Student: How does a small protein grip a surface crowded with aspartates, with only scattered aromatic rings and prolines between them? That is the problem posed by this site on a DUF7716 domain-containing protein from Serratia.

The target sequence is: MEEEIKMITLKLAEVLDNPEGIDWRHALYLPSNKETWNINVLALVMDPDDVDSDEPDADPEEVKKMGYMYVLTMQDVNSVVENIREQKNIISSEELYEALMFYYRNDAFIVV

The starting 72-residue minibinder is: QNYDIEDLREYAEKLVKKIILAAEALKENPGNEKRFRKFFRLMRAFRRLAEILKENDPDFYRELIEILEENL

Modelled complex:
């Protein structure tokens, strides 16, 4: 019997270091209070469609219970990381975080 | 990132169906912030996936775009 992993909890830095190791069909969730966001915040990654509600706007109960909010798909996260890595050979964790936040806020890739 | 094209097609079809349902839900209550956010996040997810599909399976990409245009 194959165990299904519904939700992954890890530091945002770890997500950004190797986003291709995470199911691309999943989404990134961060705490609802954006003031707590930084490279070391604990992130949740899970299937955004894993909801028990018939309401089309429902979020998964697991992330709601923890006070987390939807941020981006893992496809978006992968694209952000690939994009910044194409611009520079050496990228710090802080630069990855800045690139992610720029994309989240502007719906566009940062230029460095 | 390497995507299995069959996985991409399957997920994209699922996503398009969810987008259409979310759009209909939003039309029923256009001021609902949660429904708007759900619709927007689905469209955003589709946009990135569609860029990959356009390069790897342009005929399938066009079919999905046509379905969205007919139902949104």
């Amino acid at each position: 019997m194959e165990e299904e992993i519904k939700m992954i909890t890890l530091k945002l830095a770890e997500v950004l270091d190797n986003p291709e190791g995470i199911d691309w069909r999943h989404a990134l969730y961060l705490p609802s209070n954006k003031e707590t966001w930084n490279i070391n915040v604990l992130a949740l990654v899970m299937d955004p469609d894993d909801v028990d509600s018939d309401e089309p706007d429902a979020d998964p109960e697991e992330v709601k219970k923890m006070g987390y909010m939807y941020v981006l798909t893992m496809q978006d996260v992968n694209s952000v990381v690939e994009n910044i890595r194409e611009q520079k050979n050496i990228i710090s964790s802080e630069e990855l975080y800045e690139a992610l936040m720029f994309y989240y806020r502007n719906d566009a890739f940062i230029v460095v | 990132q390497n995507y299995d094209i069959e996985d991409l097609r399957e997920y994209a079809e699922k996503l398009v169906k969810k987008i259409i349902l979310a759009a209909e839900a939003l039309k029923e209550n256009p001021g609902n912030e949660k429904r708007f956010r759900k619709f927007f996040r689905l469209m955003r997810a589709f946009r990135r996936l569609a860029e990959i599909l356009k390069e790897n399976d342009p005929d399938f990409y066009r079919e999905l775009i046509e379905i969205l245009e007919e139902n949104l």

Tutor: Charged groups are costly to pull out of water, so any that get buried need partners. Every structure and binding effect here is computed, not measured. At the start, the binder's first helix lies along target W24, R25, D49 and P56, while its second presents arginines to target D59, D76 and D107. Each trial modifies the best design so far, the template.

Student: Is the first trial, R48E, predicted to sacrifice binding strength?

Tutor: Yes, strength is sacrificed. Binder R48 forms a salt bridge with target D76, hydrogen-bonds to Y103 and rests against F109. With glutamate, no reliable pose emerges, plausibly because an acid now faces an acid.

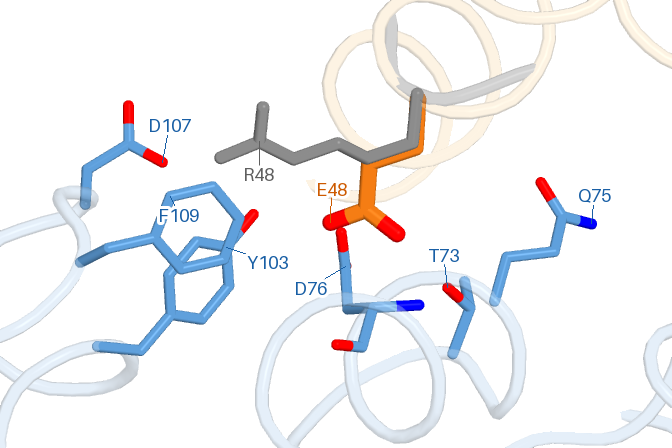
R48E overlaid on the earlier pose near target D76, Y103 and F109, with the old side chain gray, the new one orange and target residues blue. Dashes in these pictures mark polar contacts in a single prediction; the description keeps to bonds found in a majority of the models.

Student: Does the L21K variant lose predicted affinity for the target?

Tutor: No, it gains affinity. The leucine, on the first helix, has no steady partner, whereas lysine forms a salt bridge with target D54, apparently exploiting an unused charge. Binder D7 also pairs with target R25. L21K enters the template.

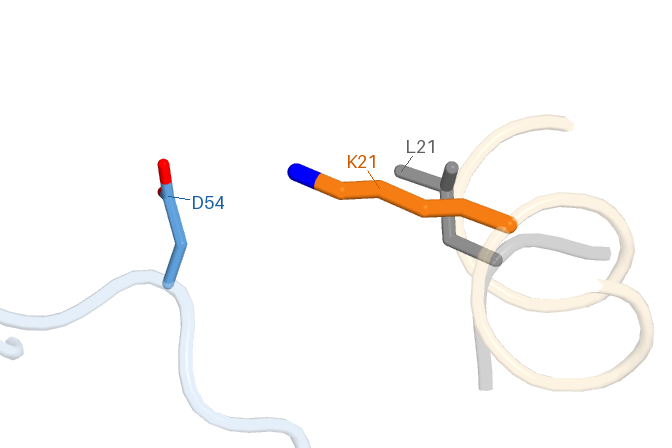
L21K beside target D54.

Student: What would you expect K18F+K34Y+R35K+R48K to do to binding strength, if anything?

Tutor: Probably weaken it greatly. No dependable pose remains. In the template, binder K18, K34 and R48 pair with target D49, D57 and D76, respectively, and R35 touches target P56. The aromatic replacements cannot form salt bridges, and lysine lacks arginine's flat, hydrogen-bonding tip, but no single substitution can be blamed.

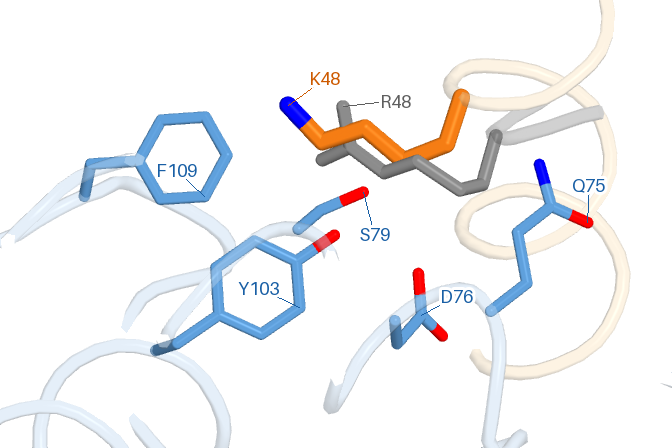
R48K among target Q75, D76, S79, Y103 and F109.

Student: True or false: compared with the template, R48V changes predicted binding very little.

Tutor: False; binding deteriorates sharply, and the pose becomes uncertain. Valine is too short and nonpolar to replace arginine's bonds to target D76 and Y103. Since both an acid and a neutral residue fare poorly, I infer that arginine itself contributes.

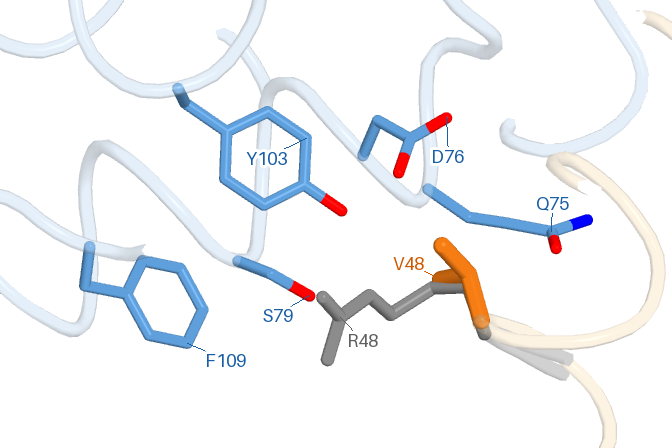
R48V near target D76, Y103 and F109.

Student: Does K34L sacrifice binding strength in the model?

Tutor: No, strength is preserved. On the second helix, leucine still touches target D57 but gives up lysine's salt bridge, so that pairing seems dispensable. The template stays as it is.

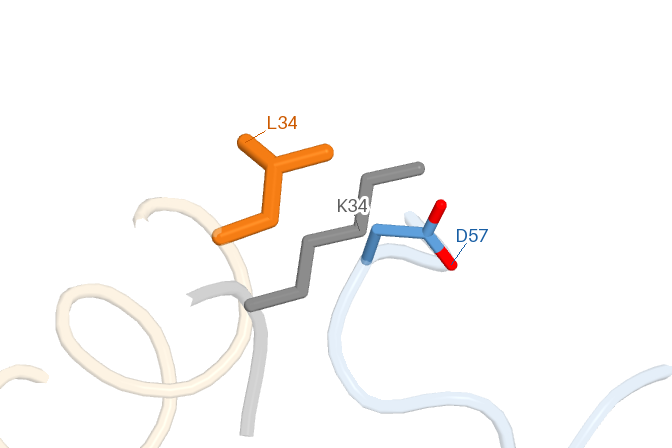
K34L beside target D57.

Student: Does the L8A+K18I+R44F+L49D variant lose computed affinity?

Tutor: Yes, a great deal, and its placement is unreliable. Binder L8 normally leans on target W24, K18 and R44 pair with target D49 and D107, and L49 grazes target W24 and Q75. Less nonpolar contact, missing positive charges and an added acid could all contribute.

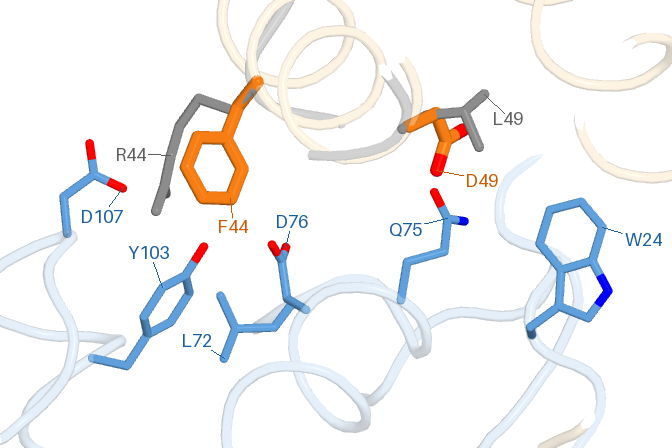
R44F+L49D overlaid on the earlier pose near target W24, Q75, D76 and D107.

Student: What effect on binding would you expect from D7Q+K21N?

Tutor: Probably a weakening, with no trustworthy pose. Neutral amides cannot keep the salt bridges from binder D7 to target R25 and from binder K21 to target D54. That fits the earlier gain from K21, although the two losses cannot be separated.

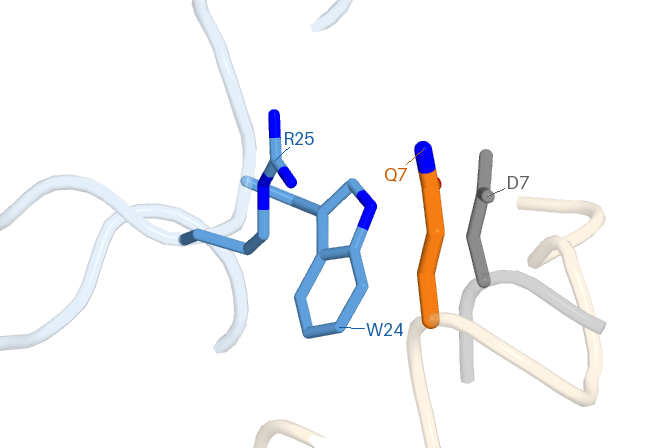
D7Q near target W24 and R25.

Student: True or false: K38I+R44K leaves predicted binding nearly unchanged.

Tutor: True. Isoleucine keeps the old lysine's contact with target P56 and adds D57. K44 only brushes target D107, where arginine makes a salt bridge. The effects may be small or may cancel, and neither substitution is kept here.

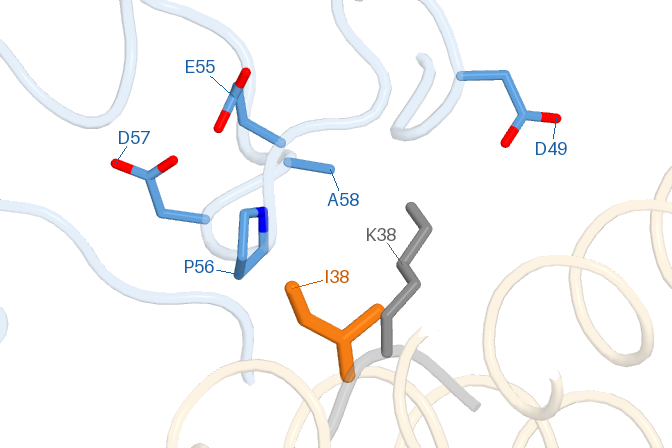
K38I near target P56 and D57.

Student: Is I52A expected to sacrifice binding strength?

Tutor: Yes, severely, and the pose is no longer dependable. Binder I52 has no steady target contact, so the contacts don't explain this. It might help support the binder's own helices.

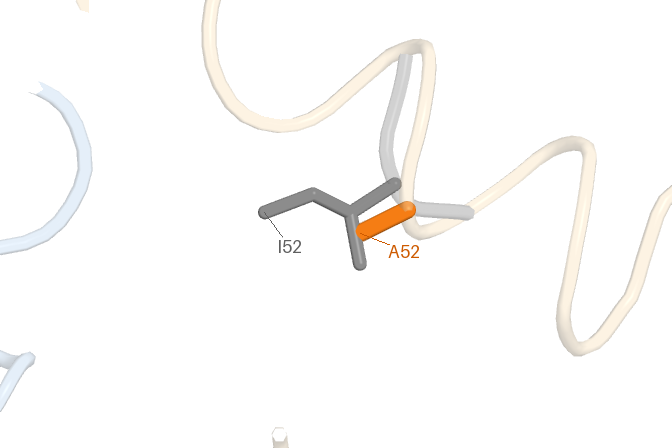
I52A overlaid on the earlier pose, with no target residue close enough to draw.

Student: Does the L49S variant lose affinity in the prediction?

Tutor: No, it gains a lot. Leucine, on the second helix, only skims target W24 and Q75, while serine hydrogen-bonds to Q75. Binder Y3 also settles against that glutamine. A small, neutral hydroxyl seems to suit the amide better than a bulky hydrocarbon. L49S joins the template.

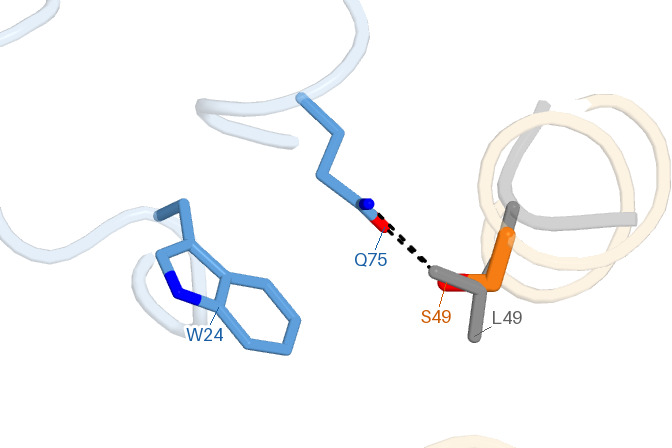
L49S beside target W24 and Q75.

Student: What would you expect A45M to do to binding strength?

Tutor: Probably nothing. Alanine lightly touches target T73 and Q75, and the longer methionine lies against target P48 and T73. The added contact brings no clear benefit, so the template is unchanged.

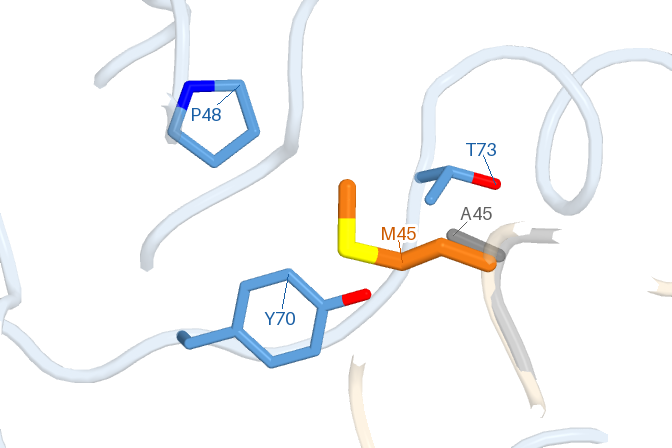
A45M near target P48, Y70 and T73.

Student: True or false: L15R+A45M makes little difference to modelled binding.

Tutor: False; binding improves. On the first helix, R15 replaces a leucine with no steady partner and forms a salt bridge with target D49. Binder K14 also pairs with that aspartate, while K18 stops doing so. M45 meets target P48, Y70 and T73. Because A45M alone is neutral, arginine probably drives the gain, though the two may cooperate. Both are carried forward.

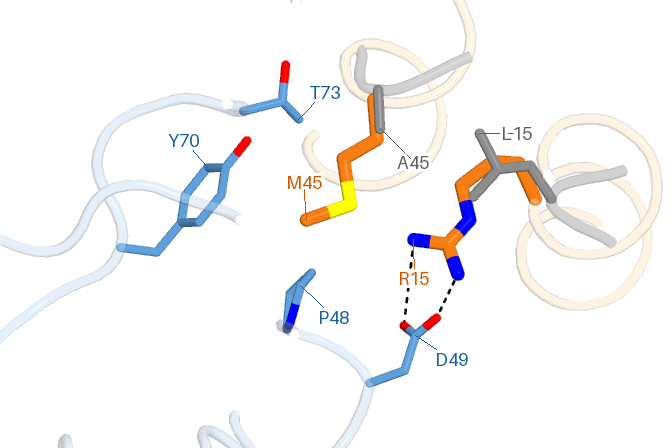
L15R+A45M with target P48, D49, Y70 and T73.

Student: Does R47E sacrifice predicted binding strength?

Tutor: Yes, heavily. Binder R47 hydrogen-bonds to target Y103 and forms a salt bridge with D107, whereas glutamate holds no steady contact. Neighboring R48 also stops resting against target Y103 and F109. Repulsion from D107 may unsettle this whole patch.

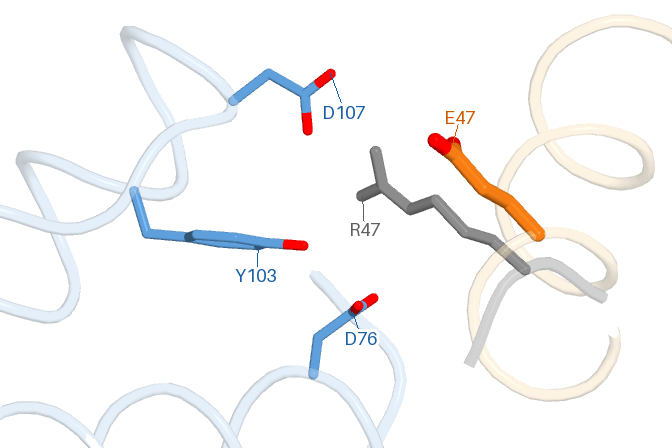
R47E near target D76, Y103 and D107.

Student: Does the K14F+K18F variant lose modelled affinity?

Tutor: Yes, affinity is lost. Both phenylalanines touch target D49, as the lysines do, but K14's salt bridge disappears. New hydrogen bonds elsewhere, including binder Y11 to target Q75, don't make up the loss. Nonpolar rings are probably poor company for a carboxylate.

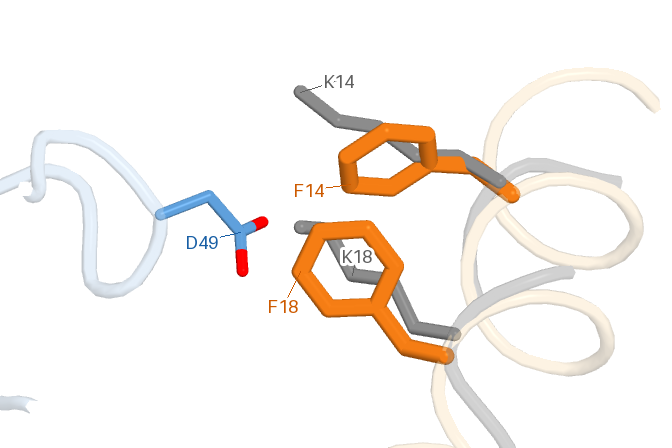
K14F+K18F around target D49.

Student: What would you expect K38I+R41K+I52A+D59E to do to binding?

Tutor: Probably strengthen it. Binder residue 38 trades contact with target P56 for D57. K41 stays against target Y70 but loses arginine's salt bridge to target D59. A52 loses a faint contact with target Q75, and the binder's own residue 59, on its third helix, has no steady partner before or after. Elsewhere, binder Y3 hydrogen-bonds to target Q75, and K18 takes over from K14 in pairing with target D49.

These shifts don't clearly explain the gain, and no substitution earns individual credit. All four enter the template, even I52A, whose effect apparently depends on the surrounding sequence.

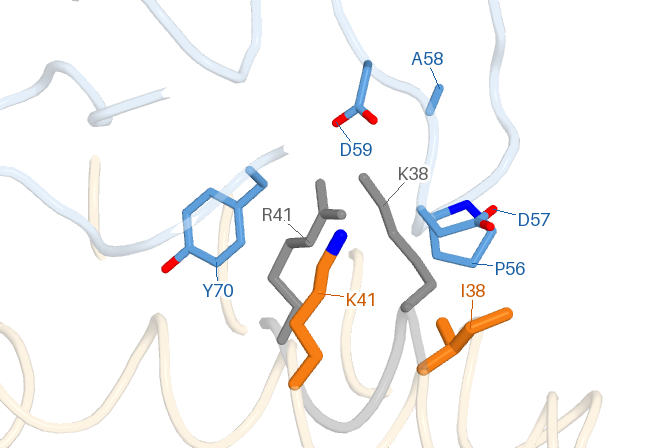
K38I+R41K near target P56, D57, D59 and Y70.

Student: True or false: Q1Y+L8F hardly alters predicted binding.

Tutor: False; binding deteriorates. Near the binder's N-terminus, Y1 loses glutamine's contact with target W24, while F8 touches that tryptophan just as leucine does. Binder Y3 loses its hydrogen bond to target Q75. The larger rings may disturb the local fit, though either could be responsible.

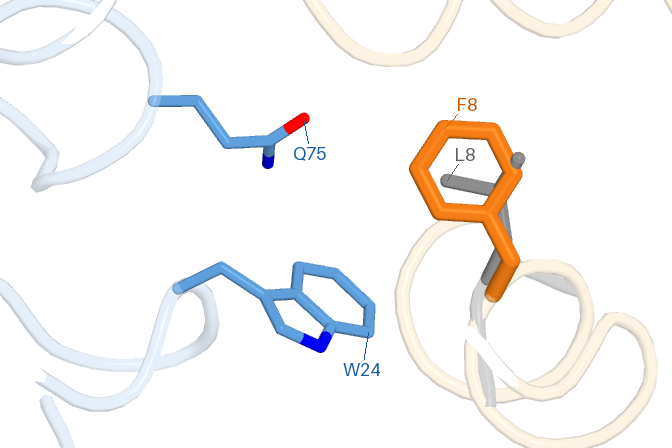
L8F near target W24 and Q75.

Student: Is D7N+I38A+L42E+R47L predicted to sacrifice binding strength?

Tutor: Yes, by a large margin. N7 loses the salt bridge to target R25, and L47 loses the bonds to target Y103 and D107. A38 still reaches target D57 and adds P56, but E42 only grazes the proline that leucine covers. Binder R48 slips off target F109, as with R47E, which casts suspicion on losing R47 without isolating it.

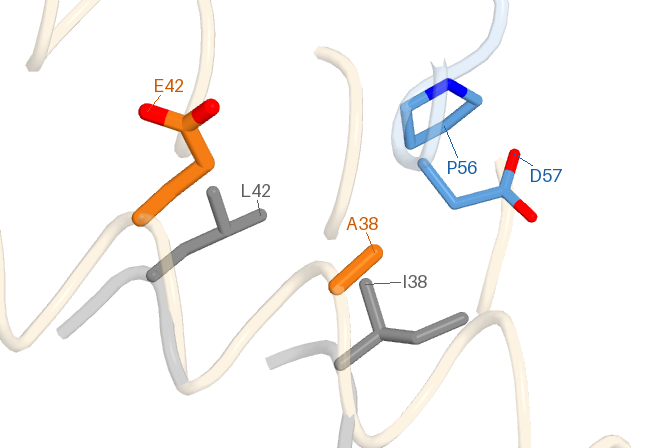
I38A+L42E near target P56 and D57.

Student: Which design comes out best overall?

Tutor: The template carrying L15R+L21K+K38I+R41K+A45M+L49S+I52A+D59E. It is predicted to bind far better than the start, with a confidently modelled interface.

Its sequence is: QNYDIEDLREYAEKRVKKIIKAAEALKENPGNEKRFRIFFKLMRMFRRSAEALKENDPEFYRELIEILEENL

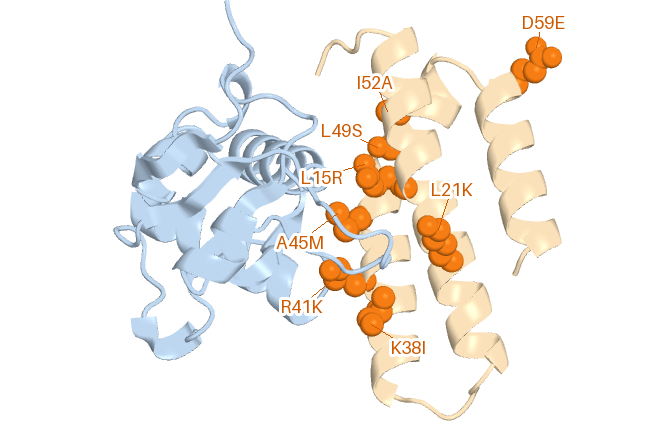
The final complex, with the target pale blue, the binder pale orange and side chains that differ from the start shown as orange spheres.

Student: So what does this target want from a binder?

Tutor: The predictions favor arginines at binder positions 47 and 48, where they engage target D107, D76 and Y103. They favor positive side chains at 15 and 21, toward target D49 and D54, although K21 ends up bonding to D54's backbone. At binder position 49, they favor a small hydrogen-bonding residue, serine, facing target Q75.

In the best model, binder Y3, L8 and Y11 cover target W24, L42 rests on target P56, and D7 and K18 pair with target R25 and D49, though none of these is tested alone. Binder positions 34 and 45 look more forgiving.

The predictions discourage acids at 47 or 48, valine at 48, and swapping both lysines near target D49 for aromatic rings. They also suggest caution in shrinking a residue such as binder I52 merely because it makes little contact with the target.